User: Which surface does this nanobody cover on its target, a YlmC/YmxH family sporulation protein from Terribacillus?

Target: MTLTELQMKDIILMENGKKVGNVSDLEINEQNGHIAAIVVTLRGKTMGLFGKEEELVVPWHQIITIGTDVILIKSPEAVPAAEEEGK

Starting nanobody: QVQLVETGGGLVQAGGSLRLSCAASGSTSLILSMGWFRQAPGKEREFVATIKWVRNRTYYADSVKGRFTISRDNGKNMVYLQMHSLKPEDTAIYYCAAIKLSPDDDDPETDYWGQGTQVTVSS

A model of the two together, with the target as the first chain:
Amino acid sequence: MTLTELQMKDIILMENGKKVGNVSDLEINEQNGHIAAIVVTLRGKTMGLFGKEEELVVPWHQIITIGTDVILIKSPEAVPAAEEEGK
Amino acid sequence: QVQLVETGGGLVQAGGSLRLSCAASGSTSLILSMGWFRQAPGKEREFVATIKWVRNRTYYADSVKGRFTISRDNGKNMVYLQMHSLKPEDTAIYYCAAIKLSPDDDDPETDYWGQGTQVTVSS
């Protein structure tokens, strides 16, 4: 799979099935050459409140499936917030 | 579901310095960026500076470049605006704003605003 093929895939949130954007960049672990995260440019635009598109960093372990046309990710909100507040 | 609280505003003489702080609380795990806007009497609200969570990239309005610095504490939802070489035209209410990923909405981005803090620069 090429970088171009990866970037063409739609990023879909598992929780609601909605497209949030496409891959715009990768974070590479310099020490081992592995992909540590994908960077997603979001489609929803709050008028680019600051004049720039918003980006989301998705760590590799939050990617559920990389399919032919889509990348399915889990929302961080589904995993951490309530339990972490309980600690 | 994000609350933003600004502090650090006040009265300062021209050429002086101030540091504004913005604390985000509530459901903060999905914040994508935070930043500052300002509004002077009789003028439209204008962008001042932003910091993105992605690699802490910063962007500034031309009118404040070289005089203002935006920063944040890694691991905290605190953003700072260090202002130097203040001019009377910097007088405004300064608003903190945040953009959060909001997967429950049709638009996956939601913006939040603080109540603002007054900065007055006297000549």

Advisor: It covers several strands and neighbouring loops, including the target's hydrophobic L42, L49, F50 and L56 and charged K18, D25 and E54. Every structure and binding effect discussed here is computed rather than measured. Numbering runs sequentially along each chain, with no antibody scheme. Each candidate is built on and compared with the reference, the best design so far.

User: Binder R55 forms a salt bridge with target D25, and A97 rests against target F50. How would you characterise R55→T/A97→L?

Advisor: Unfavourable: predicted binding suffers. No reliable pose emerges, so losing the charge pair and crowding F50 are only possible explanations.

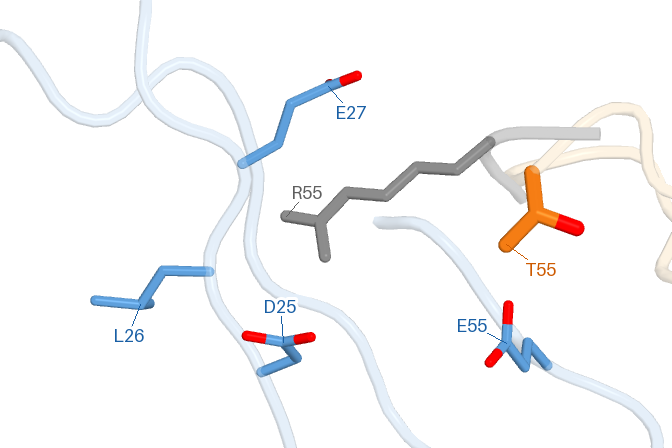
R55→T near target D25, E27 and E55, with the old side chain gray, the new one orange and target residues blue. Each close-up shows one of several predicted models, with close polar atoms joined by dashes; the description keeps to bonds found in a majority of the models.

User: Binder S33 touches target F50 and hydrogen-bonds to target E54, while M34 grazes F50. Does S33→H/M34→L weaken or strengthen the association?

Advisor: It weakens it in the prediction, and the binder's placement is uncertain. Histidine may be too large for serine's niche.

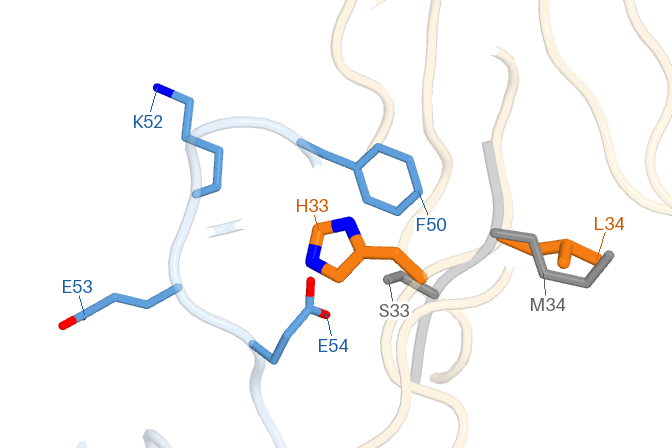
S33→H/M34→L laid onto the earlier design's pose, near target F50 and E54.

User: Binder Y59 lies against target K52, and D106 pairs with target K18. What does Y59→Q/D106→T do?

Advisor: It weakens predicted binding. There is no dependable pose to inspect, but giving up an aromatic contact and a salt bridge could both matter.

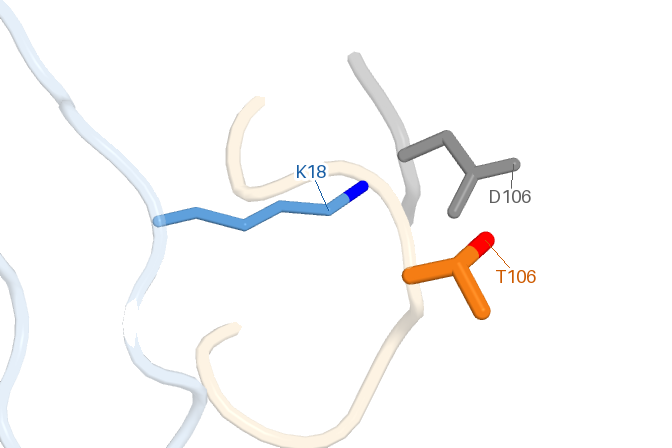
D106→T beside target K18.

User: Binder E109 touches target L42, G44 and E54 and hydrogen-bonds to the T46 backbone. With S33, which meets target F50 and E54, also replaced, is S33→D/E109→N an upgrade or a downgrade?

Advisor: A predicted downgrade, with the geometry unresolved. Aspartate may repel target E54, and asparagine may lack glutamate's reach.

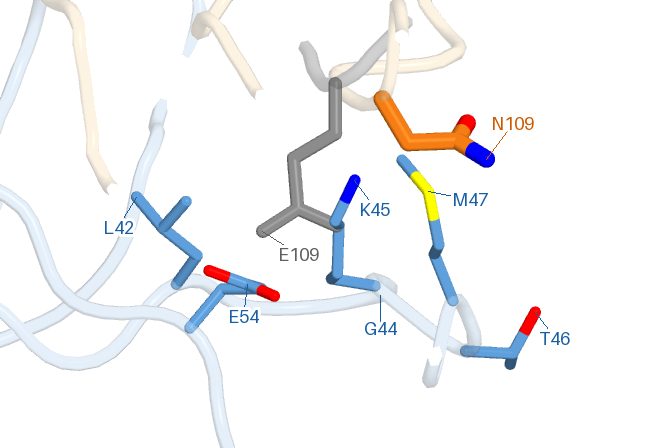
E109→N among target L42, G44, T46 and E54.

User: Binder G35 just brushes target F50, as D111 does target T46 and L49. What is the effect of G35→L/D111→T?

Advisor: Unfavourable: modelled binding suffers. No trustworthy pose shows why, though leucine may not fit where glycine does.

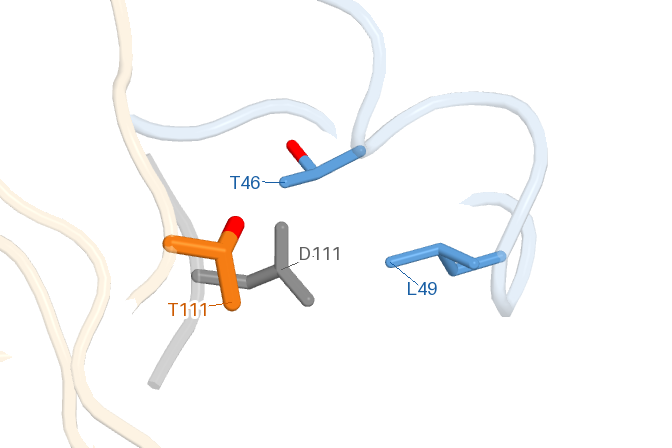
D111→T near target T46 and L49.

User: Binder I99 sits against target L49, F50 and E54, and E109 against target L42, G44 and E54. Does I99→V/E109→Q weaken or strengthen the association?

Advisor: It strengthens the predicted association, and this candidate becomes the reference. V99 keeps the same partners, while Q109 makes only light contact and drops the bond to target T46. Binder D107 now bonds to T46, and binder R55 and D106 gain salt bridges with target E27 and K45 respectively. Removing a negative charge near target E54 may help, although neither replacement is tested alone.

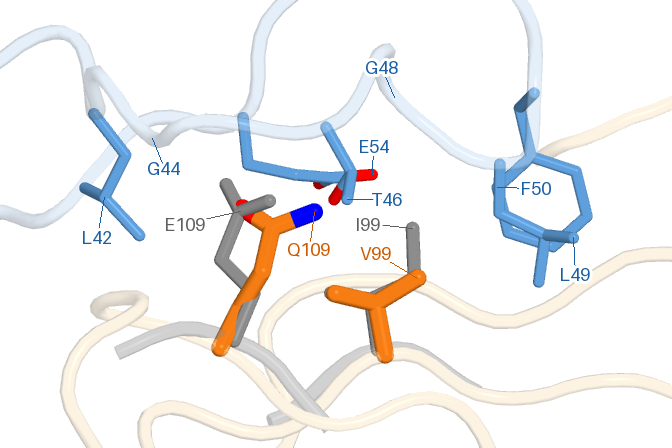
I99→V/E109→Q with target L42, L49, F50 and E54.

User: Binder L101 now contacts target L56, and D111 contacts target L49. What does L101→F/D111→Y do?

Advisor: Nothing notable; predicted binding holds steady and the reference stays. F101 adds target V20, L42 and P76, and Y111 keeps L49. Binder D106 and D107 lose their links to target K45, perhaps offsetting the gain.

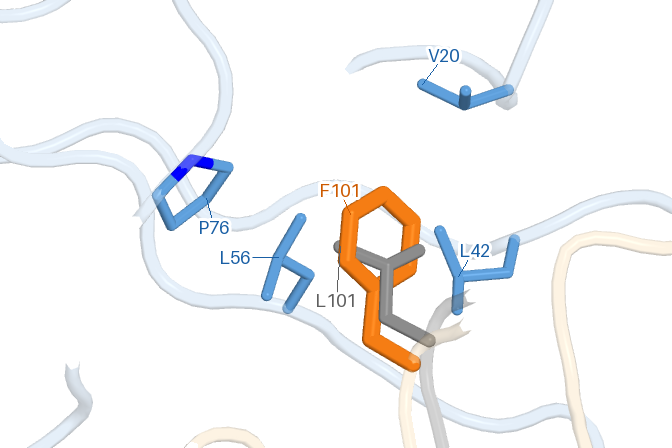
L101→F among target V20, L42, L56 and P76.

User: Binder M34 and R57 only skim target F50 and E55 respectively. Where does M34→R/R57→Y stand against the reference?

Advisor: It is a large predicted downgrade. R34 still skims F50, Y57 has no lasting partner, and the binder's links to target K45 disappear. Position 34 usually points into a nanobody's core, so a charge there may disturb the fold beneath the loops.

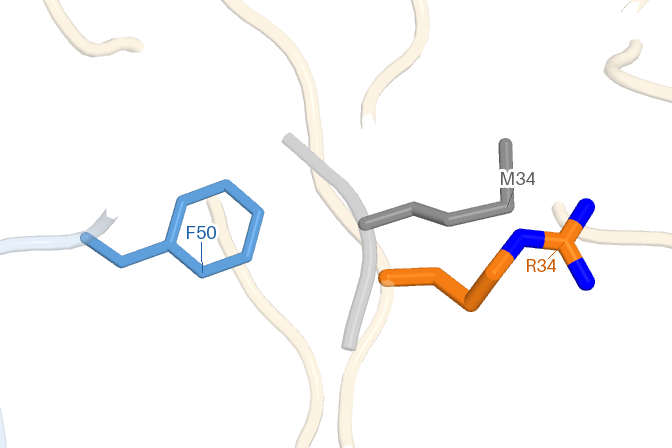
M34→R near target F50.

User: Binder L101 meets target L56, and P108 meets target V20, L42 and R43. How would you characterise L101→F/P108→N?

Advisor: Favourable: computed binding improves, and both replacements are carried forward. F101 spans target L13, L42, L56 and P76, while N108 keeps only V20. The ring plausibly fills a hydrophobic patch, but it brings no net gain when paired with D111→Y, so its companion seems to matter. Removing proline may let the loop settle differently.

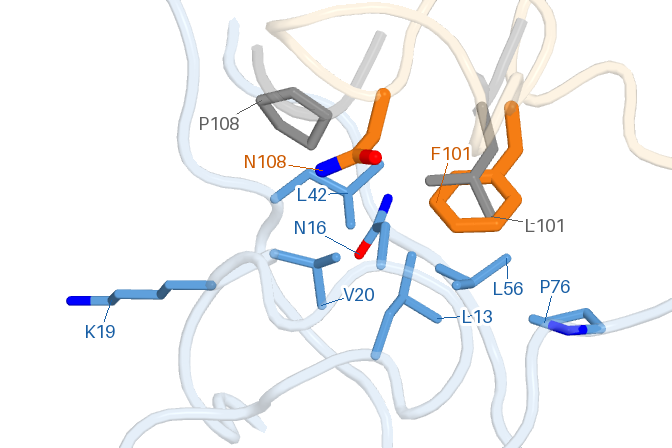
L101→F/P108→N with target L13, V20, L42, L56 and P76.

User: Binder L32 leans on target E54 and L56, and D111 on target L49. Does L32→H/D111→E weaken or strengthen the association?

Advisor: It is predicted to weaken it. H32 adds contact with target L42 and a hydrogen bond to E54, but E111 scarcely reaches L49. The new bond may not repay the cost of burying a polar ring beside leucines.

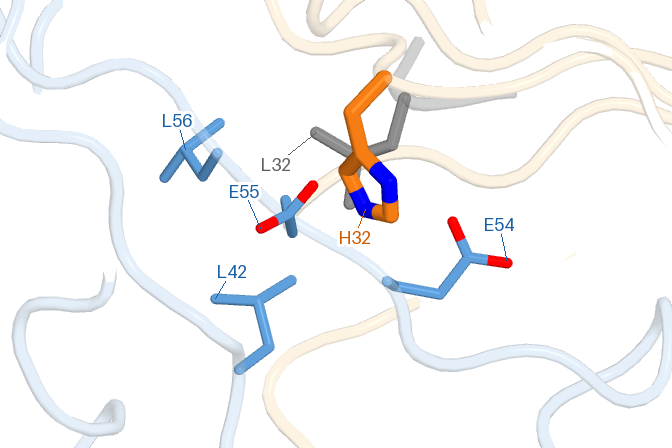
L32→H beside target L42, E54 and L56.

User: Binder A98 grazes target L49 and F50, and Q109 rests on target L42 and E54. What does A98→W/Q109→N do?

Advisor: It weakens modelled binding. W98 finds no stable target contact, and N109 only brushes E54. The shorter amide probably loses reach, and tryptophan may crowd the base of the loop.

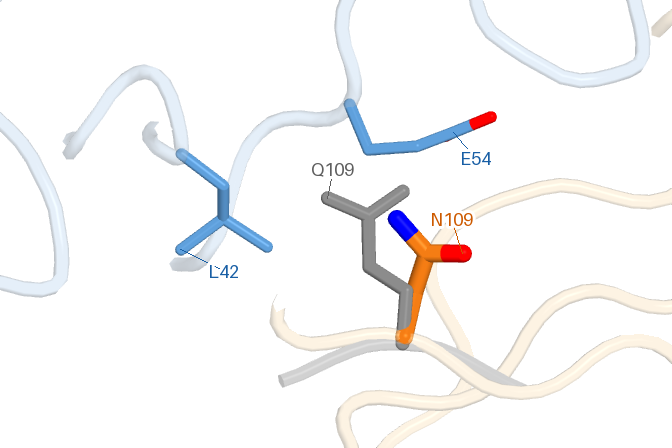
Q109→N near target L42 and E54.

User: Binder D104 has no consistent target contact, and D111 touches target L49. Is D104→Y/D111→Y an upgrade or a downgrade?

Advisor: A predicted upgrade, and the new reference. Y111 covers target G48 and L49 and hydrogen-bonds to the L49 backbone, while Y104 grazes target K18. Binder D105 gains a hydrogen bond to target K18, and D107 gains bonds to target K45 and T46. A better-seated CDR3 loop is a plausible reason, with either tyrosine possibly responsible.

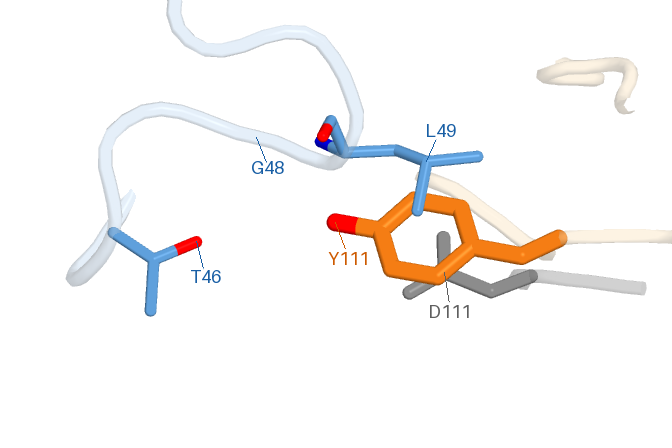
D111→Y beside target T46, G48 and L49.

User: Binder Y59 touches target K52, and N108 touches target V20. What is the effect of Y59→F/N108→F?

Advisor: Neutral: predicted binding is essentially unaltered. F59 keeps its contact, suggesting the hydroxyl is dispensable. F108 adds target L13, K18 and K19, yet the wider contact brings no evident benefit.

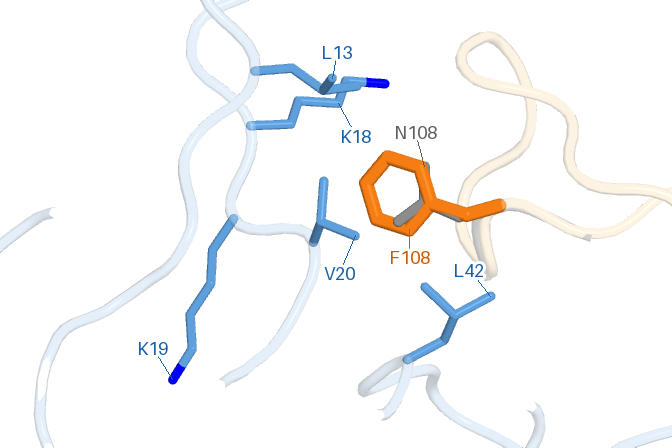
N108→F among target L13, K18, K19 and V20.

User: Binder R57 skims target E55, and D105 makes a backbone hydrogen bond with target K18. Does R57→S/D105→F weaken or strengthen the association?

Advisor: Neither, by prediction. S57 has no steady partner, and F105 merely brushes K18 without the bond. Both positions appear peripheral.

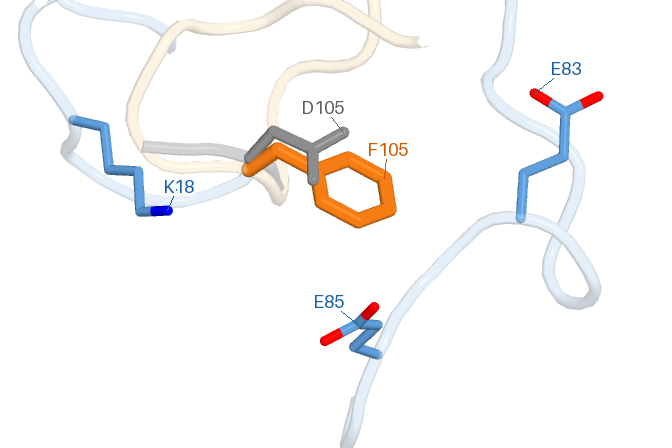
D105→F with target K18, E83 and E85.

User: Binder D107 lies on target G44 and K45, bonding to the K45 backbone and to T46, while N108 meets target V20. What does D107→Q/N108→Y do?

Advisor: Little; expected binding holds steady. Q107 keeps the K45 bond but loses the one to T46, while Y108 bonds to target N16 and touches K19 and V20. Gains and losses may cancel.

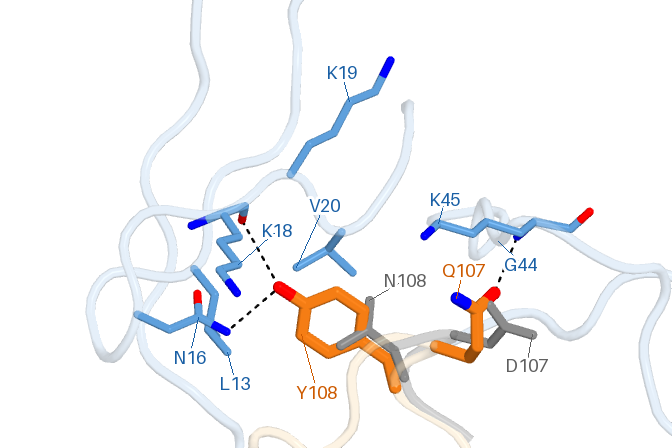
D107→Q/N108→Y near target N16, K19, V20, G44 and K45.

User: Binder F101 contacts target L13, V20, L42, L56 and P76, and Y104 grazes target K18. How does F101→I/Y104→K compare with the reference?

Advisor: It is a large predicted downgrade. I101 retains only L56, and K104 makes no lasting contact. Losing the ring's reach across the hydrophobic patch is the likeliest cause, though a lysine near target K18 may also hurt.

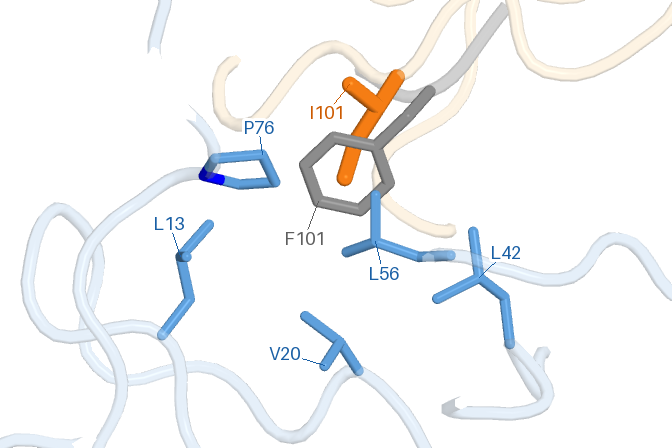
F101→I among target L13, V20, L42, L56 and P76.

User: Binder L32 lies against target E54 and L56, and binder T50 against target F50. How would you characterise L32→N/T50→N?

Advisor: Unfavourable: computed binding suffers. N32 bonds to the backbone of target E55 but loses L56. N50 still meets target F50, though binder S33 no longer does. Polar amides probably suit these hydrophobic partners poorly.

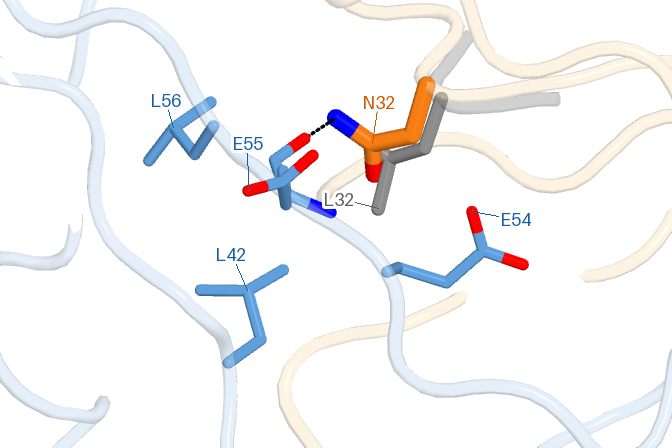
L32→N beside target E54, E55 and L56.

User: Which design comes out best overall?

Advisor: The one carrying I99→V/L101→F/D104→Y/P108→N/E109→Q/D111→Y, all in CDR3. Its predicted binding is far better than that of the starting design, with moderate confidence in the modelled interface.

Its sequence: QVQLVETGGGLVQAGGSLRLSCAASGSTSLILSMGWFRQAPGKEREFVATIKWVRNRTYYADSVKGRFTISRDNGKNMVYLQMHSLKPEDTAIYYCAAVKFSPYDDDNQTYYWGQGTQVTVSS

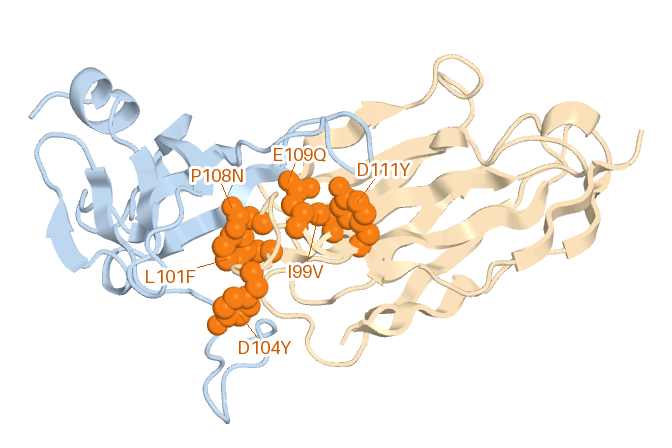
The whole final complex, with the target pale blue, the binder pale orange and side chains that differ from the start as orange spheres.

User: What does this target want from a binder?

Advisor: Because replacements come in pairs, preferences at single positions are inferences. The predictions favour covering two hydrophobic areas. Target L13, V20, L42, L56 and P76 take an aromatic ring at binder 101, with leucine at 32 also covering L56. Target L49 and F50 are held by binder F37, F47, T50, V99, Y111 and W113, with small residues kept at 33, 35 and 97.

Around these areas, the favoured design meets target E54 with binder S33, K52 and a neutral glutamine at 109, pairs binder R55 with target D25, and hydrogen-bonds to the target's K45 backbone from position 107. Binder 105 and 108 tolerate aromatic residues without clear gain.

The predictions argue against a smaller aliphatic residue at binder 101, polar residues at 32, arginine at 34, the shorter asparagine at 109, and added bulk at 33, 35, 97 or 98.